Substitutions in a minibinder against a CoA-binding protein

The target was a CoA-binding protein from Phaeovulum veldkampii.

Target sequence: MEPNDNILRGALDGAHVVAIVGLSPNPARPSYQVAQFWQGWGARIVPVNPGHAGELILGEQVWPDLAAIPAQTAVDTLDIFRRSEAVPDIVDQALVHLPQLAVIWMQLGIRHPQAAGRARARGLLVIEDRCPKIEAARLWFPGQPPTNYEV

Starting binder, the first reference: QKPVLSEETVEELEEKFGEEVVETLEEALQNAEPDEEVEIEVNGVTIEFTIYSEGYVSIQVYKDDSDDFDDDSYVELQLFLNGEPATGTVSR

Structure prediction before any mutation:
């Protein structure tokens, strides 16, 4: 079921601590650009990438997996930049390690109905095949073409 | 309107995945319907993309055994149809 615009606004408004699985240090990648979006949105990002664990991306320490995130971090939102086949394990780890998690975003081209169903059964909002950066632009600047927006 | 890849994107994809992969991707981008999910495998490389009727495209190109945290074997792109990154900021 596709979330309506009020649900999407609520998900964006409630995002305060965002774990980003698959965050690349390359500024040309959507994961980096969406991480910048989250920071500009007033959220703290929590990068997760086993290939870059211990590095800094956008001023934040990179964790190797969701289990490694310090317990008091209170992640409320998960943004997944991994191919669909990797999603089930990520969701299962999120349900174990992120007790404050309320919202999962699976980025453009990424969807997994079974994993989404498991997360929804636990009361989470799951948004598949959508980008929070693009949705925020659409919701707050309706009727404009997809492009860069300056406020 | 059909997606166009920038010269920089083509060069990176050719370097990482080879010319045949890029030629396949470019041809498929010209032939796909809006909102159609496309998956193609060539030379052990998977190409996945969707052209969104809203005016952007999501592309994933990766080696079949890749760790998709590795930029040398997995490239993800979100682009406007003119080939520019679908970047931009909206802030609170």
């Amino acid at each position: 079921m596709e979330p309506n615009d009020n649900i999407l606004r609520g998900a964006l408004d409630g995002a305060h601590v965002v774990a980003i699985v698959g965050l690349s240090p390359n500024p040309a990648r959507p994961s980096y650009q969406v991480a910048q979006f989250w920071q500009g949105w007033g959220a703290r990002i929590v990068p997760v990438n086993p290939g870059h664990a211990g590095e800094l991306i956008l001023g934040e320490q990179v964790w190797p997996d969701l289990a490694a995130i310090p317990a008091q971090t209170a992640v409320d939102t998960l943004d997944i930049f991994r191919r669909s086949e990797a999603v089930p394990d990520i969701v299962d780890q999120a349900l174990v390690h992120l007790p404050q998690l309320a919202v999962i975003w699976m980025q453009l081209g990424i969807r997994h109905p079974q994993a989404a169903g498991r997360a929804r059964a636990r009361g989470l909002l799951v948004i598949e095949d959508r980008c929070p950066k693009i949705e925020a632009a659409r919701l707050w600047f309706p009727g404009q073409p997809p492009t860069n927006y300056e406020v | 309107q059909k997606p166009v890849l920038s010269e920089e994107t083509v060069e990176e994809l050719e370097e990482k995945f080879g010319e045949e992969v890029v030629e396949t991707l470019e041809e498929a981008l010209q032939n796909a319907e809006p909102d159609e999910e496309v998956e193609i495998e060539v030379n052990g490389v998977t190409i996945e993309f969707t052209i969104y009727s809203e005016g952007y495209v999501s592309i994933q190109v990766y080696k079949d055994d890749s760790d998709d945290f590795d930029d040398d074997s997995y490239v993800e792109l979100q682009l406007f149809l003119n080939g520019e990154p679908a970047t931009g900021t909206v802030s609170r």

The structures and the effect of every substitution were predicted by computer, not measured.

Step 1. The substitution was G to Y at position 55, in the binder's third strand, where glycine had no lasting target contact. Predicted affinity was lower, and the reference stayed. Y55 rested against target P145, and binder T89 gained hydrogen bonds to the target's tail, but binder Q60 and F80 lost contacts with target L108 and T147. The ring may have rearranged its surroundings at a net cost.

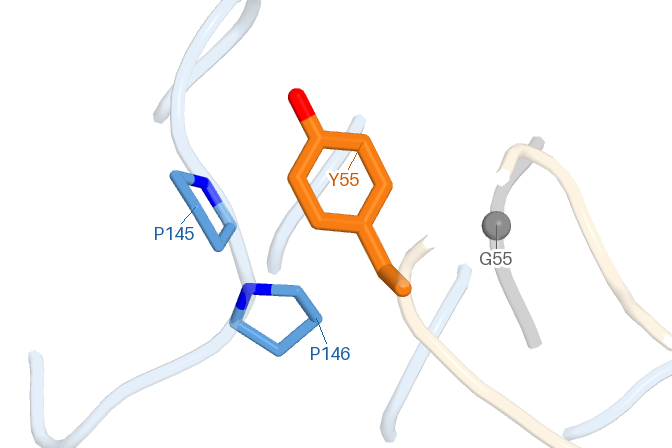
G to Y at position 55 near target P145 and P146, with the old side chain gray, the new one orange and target residues blue. Here and below, any dashes link polar atoms that lie close in one sampled model; the text counts only contacts that most of the models share.

Step 2. R to F at position 92 replaced the binder's last residue, which lay against target W41 and hydrogen-bonded to the backbone of target D13, A15 and W41. The variant came out far behind in the prediction and was dropped. F92 settled on target F37, A137 and F141, the pose moved, and binder D71 lost its salt bridge to target R29. The ring's pull toward a different, hydrophobic patch may have disturbed the wider interface.

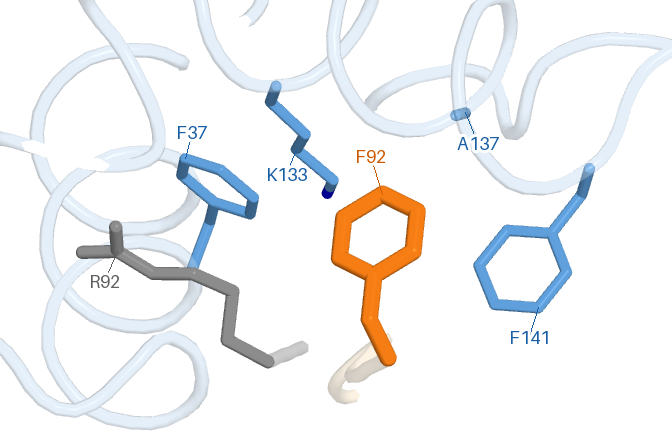
R to F at position 92 with target F37, K133, A137 and F141, the old binder overlaid on the new pose.

Step 3. D to Q at position 64 altered a binder loop residue that only grazed target R83. The design was predicted to bind much more weakly and was discarded. The complex could not be modelled with confidence, so contacts offered no explanation. The aspartate might have shaped its loop or helped attract the arginine.

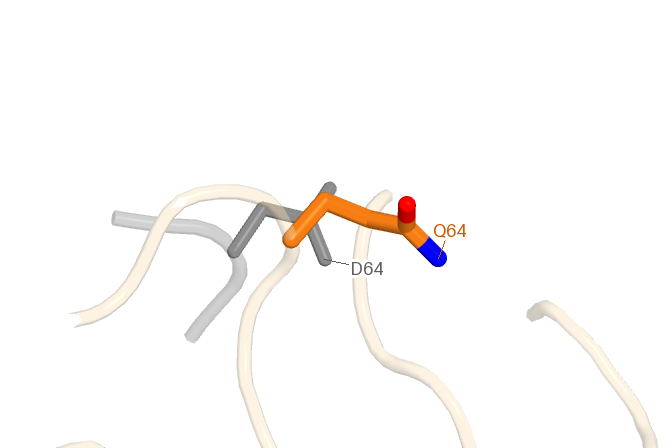
D to Q at position 64, with no target residue near enough to show.

Step 4. E to G at position 12, in the binder's first helix, replaced a salt-bridge partner of target R29. Predicted affinity fell, so E12 was retained. Glycine made no persistent contact, and binder D68 no longer lay against target R83. Losing the charge pair probably mattered, and glycine also tends to destabilize helices.

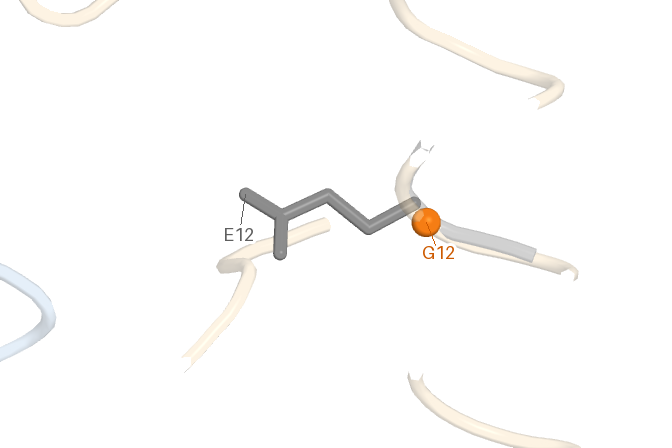
E to G at position 12, the old binder overlaid on the new pose, with no target residue in range.

Step 5. Q to Y at position 78 fell in the binder's fourth strand, where glutamine touched target P30 and L108 and hydrogen-bonded to target Q107. This design came out ahead in the prediction and became the reference. Tyrosine kept those contacts, reached target F81 and C131, and added a hydrogen bond to the L108 backbone, while binder Q60 lost its own. A hydroxyl-bearing ring seemed to suit a largely hydrophobic site with polar partners.

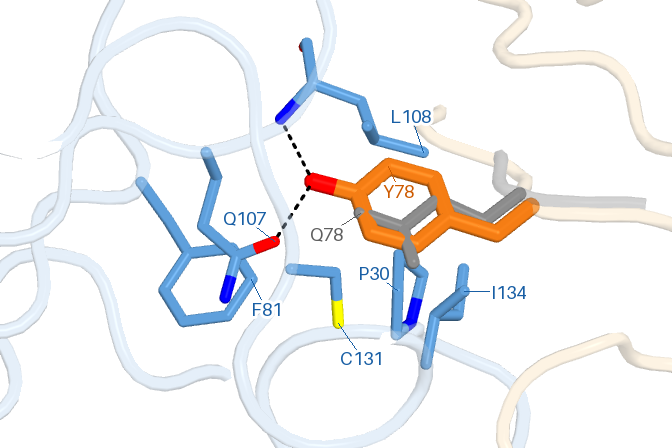
Q to Y at position 78 among target P30, F81, Q107, L108, C131 and I134.

Step 6. V to P at position 90 changed a binder loop residue that sat against target F37, K133, A137 and F141. Predicted affinity was higher, and the reference now carried Y78 and P90. Proline only brushed target G40 and W41, but the pose shifted: binder F80 and P85 met target I134, while Y78 left target F81. The gain probably came from this repositioning, perhaps through a stiffer loop, more than from proline's own contacts.

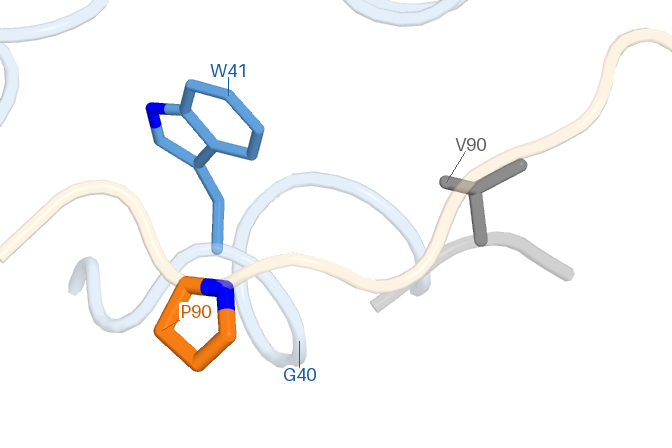
V to P at position 90 beside target G40 and W41, the old binder overlaid on the new pose.

Step 7. R to Q at position 92 replaced an arginine that, in this reference, only hydrogen-bonded to the backbone of target A15. Predicted affinity was essentially unchanged, and R92 stayed. Glutamine found no stable partner. Arginine was evidently dispensable in this pose, so the penalty in step 2 may have reflected the phenylalanine or the earlier pose.

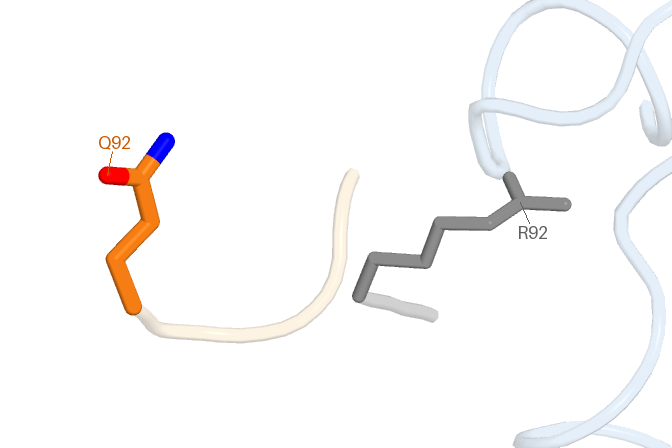
R to Q at position 92, the old binder overlaid on the new pose, with no target residue close enough to draw.

Step 8. Y to H at position 56, in the binder's third strand, exchanged a ring that leaned on target L108 and I134. The two designs came out level in the prediction, and the reference was kept. Histidine touched the same pair, suggesting that a smaller ring covered them adequately.

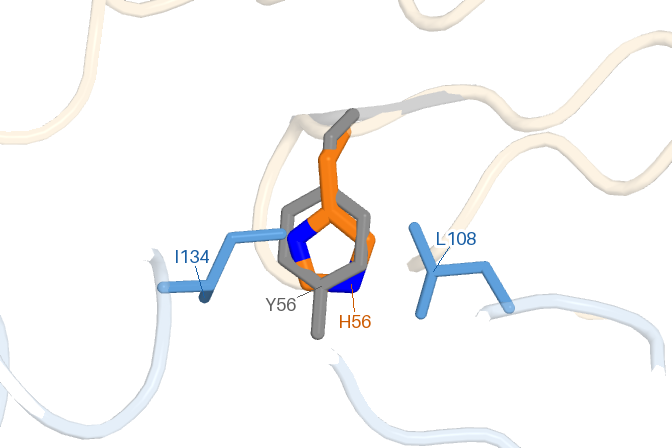
Y to H at position 56 next to target L108 and I134.

Step 9. E to M at position 76, in the binder's fourth strand, replaced a glutamate that touched only target P30. The variant was predicted to bind more tightly, and M76 joined Y78 and P90 in the reference. Methionine kept P30 and extended to target F81 and I110. A flexible nonpolar chain probably fitted this hydrophobic surface better than a charged carboxylate.

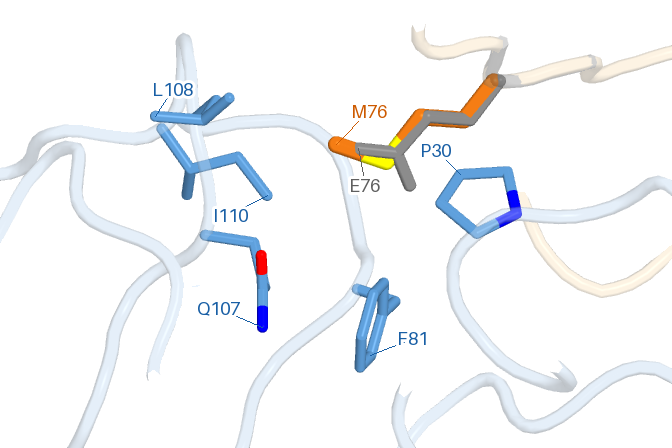
E to M at position 76 with target P30, F81, Q107, L108 and I110.

Step 10. L to W at position 5 changed a loop residue near the binder's N-terminus that had no regular target contact. It came out behind in the prediction and was not kept. Tryptophan reached target V151 and the pose changed. Binder Y56 left target L108 for the target's tail, and binder F80 lost target I134. Peripheral contacts had apparently been gained at the expense of central ones.

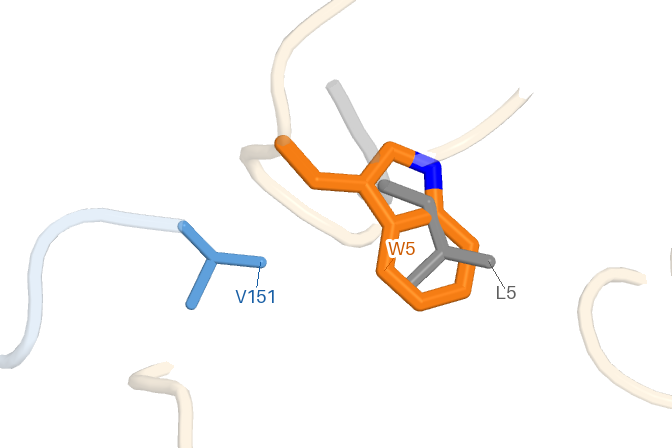
L to W at position 5 near target V151, the old binder overlaid on the new pose.

Step 11. S to G at position 58, in the binder's third strand, removed a side chain from a residue that touched target L108 and hydrogen-bonded to its backbone. Predicted affinity held steady, and the reference stood. Glycine made only faint contact with L108, while binder A86 gained target F141. The serine's hydrogen bond was either minor or compensated for.

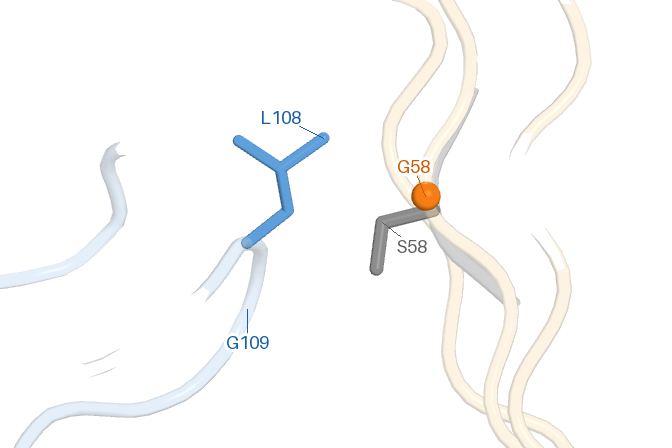
S to G at position 58 beside target L108 and G109.

Step 12. N to P at position 82 altered a binder loop residue in marginal contact with target P146. The prediction showed no real difference, so N82 remained. Proline had no consistent partner, although binder T89 and P90 picked up target F37. This edge position seemed to contribute little.

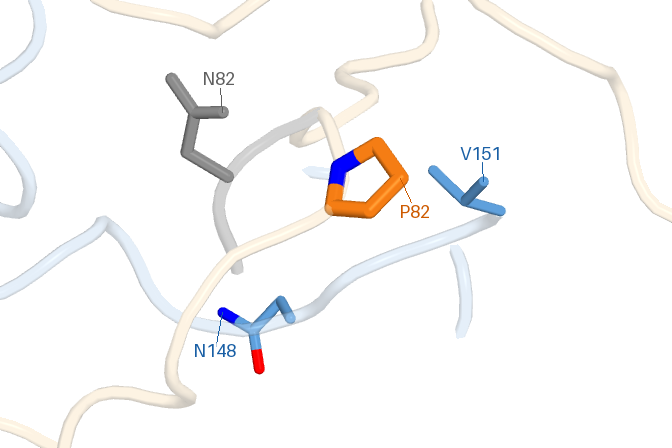
N to P at position 82 near target N148 and V151.

Step 13. E to F at position 84 replaced a binder loop residue resting on target Y149. The variant was predicted to bind about as tightly as the reference and was not adopted. Phenylalanine merely skimmed target I134 and P146, probably burying too little surface to help.

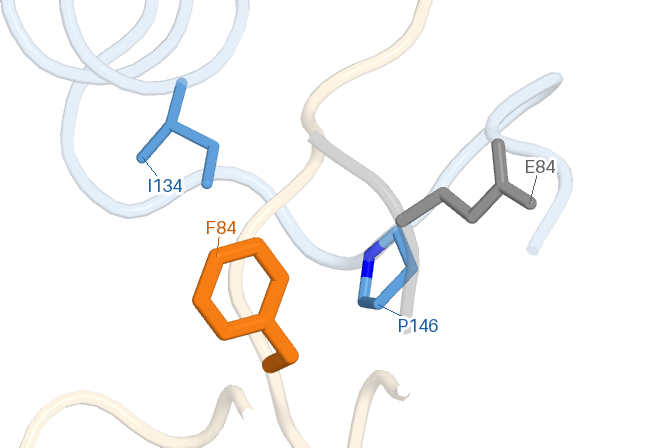
E to F at position 84 with target I134 and P146, the old binder overlaid on the new pose.

Step 14. Y to Q at position 78 restored the starting residue, replacing a ring that contacted target P30, L108 and C131 and hydrogen-bonded to target Q107 and the L108 backbone. Predicted affinity was lower, and Y78 stayed. Glutamine lost C131 and the backbone bond, the pose shifted, and binder F80 left target I134. As in step 5, the tyrosine's extra reach appeared to matter.

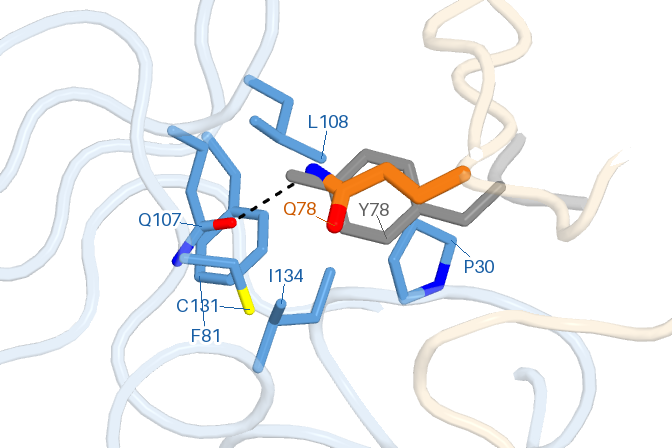
Y to Q at position 78 amid target P30, F81, Q107, L108, C131 and I134.

Step 15. F to A at position 80, in the binder's fourth strand, removed a ring lying on target I134. The design was predicted to bind more weakly and was set aside. Alanine held no contact, the binder moved, and its M76 lost target I110. The ring probably helped keep the whole strand seated.

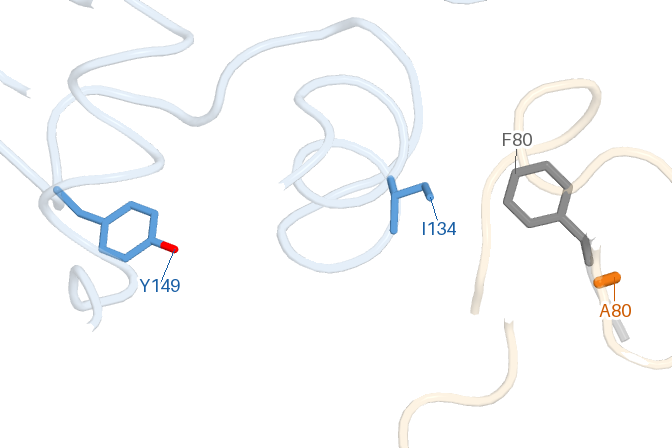
F to A at position 80 near target I134 and Y149.

The best design was the reference from step 9, carrying M76, Y78 and P90. Its interface was modelled with confidence, and its predicted affinity was far higher than that of the start.

Final binder: QKPVLSEETVEELEEKFGEEVVETLEEALQNAEPDEEVEIEVNGVTIEFTIYSEGYVSIQVYKDDSDDFDDDSYVMLYLFLNGEPATGTPSR

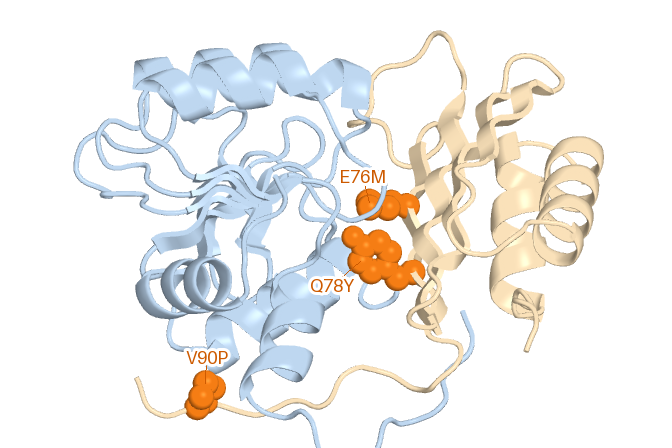
The final complex, with the target pale blue, the binder pale orange and the substituted side chains as orange spheres.

The predictions favored a binder whose fourth strand covered the target's hydrophobic surface: a flexible nonpolar chain at 76 for target P30, F81 and I110, tyrosine at 78 for packing and hydrogen bonds around target Q107 and L108, and a large hydrophobic side chain at 80 for target I134. They also favored proline at binder position 90 and acidic residues at 12, opposite target R29, and, for less clear reasons, at 64. Binder Y52 and D68 made extensive contacts but went untested, while positions 56, 58, 82 and 84 each tolerated the substitution tried. The changes to avoid, by these predictions, were removing those acids, shrinking 78 or 80, and placing bulky rings at peripheral positions 5, 55 or 92, where new contacts came at the cost of existing ones.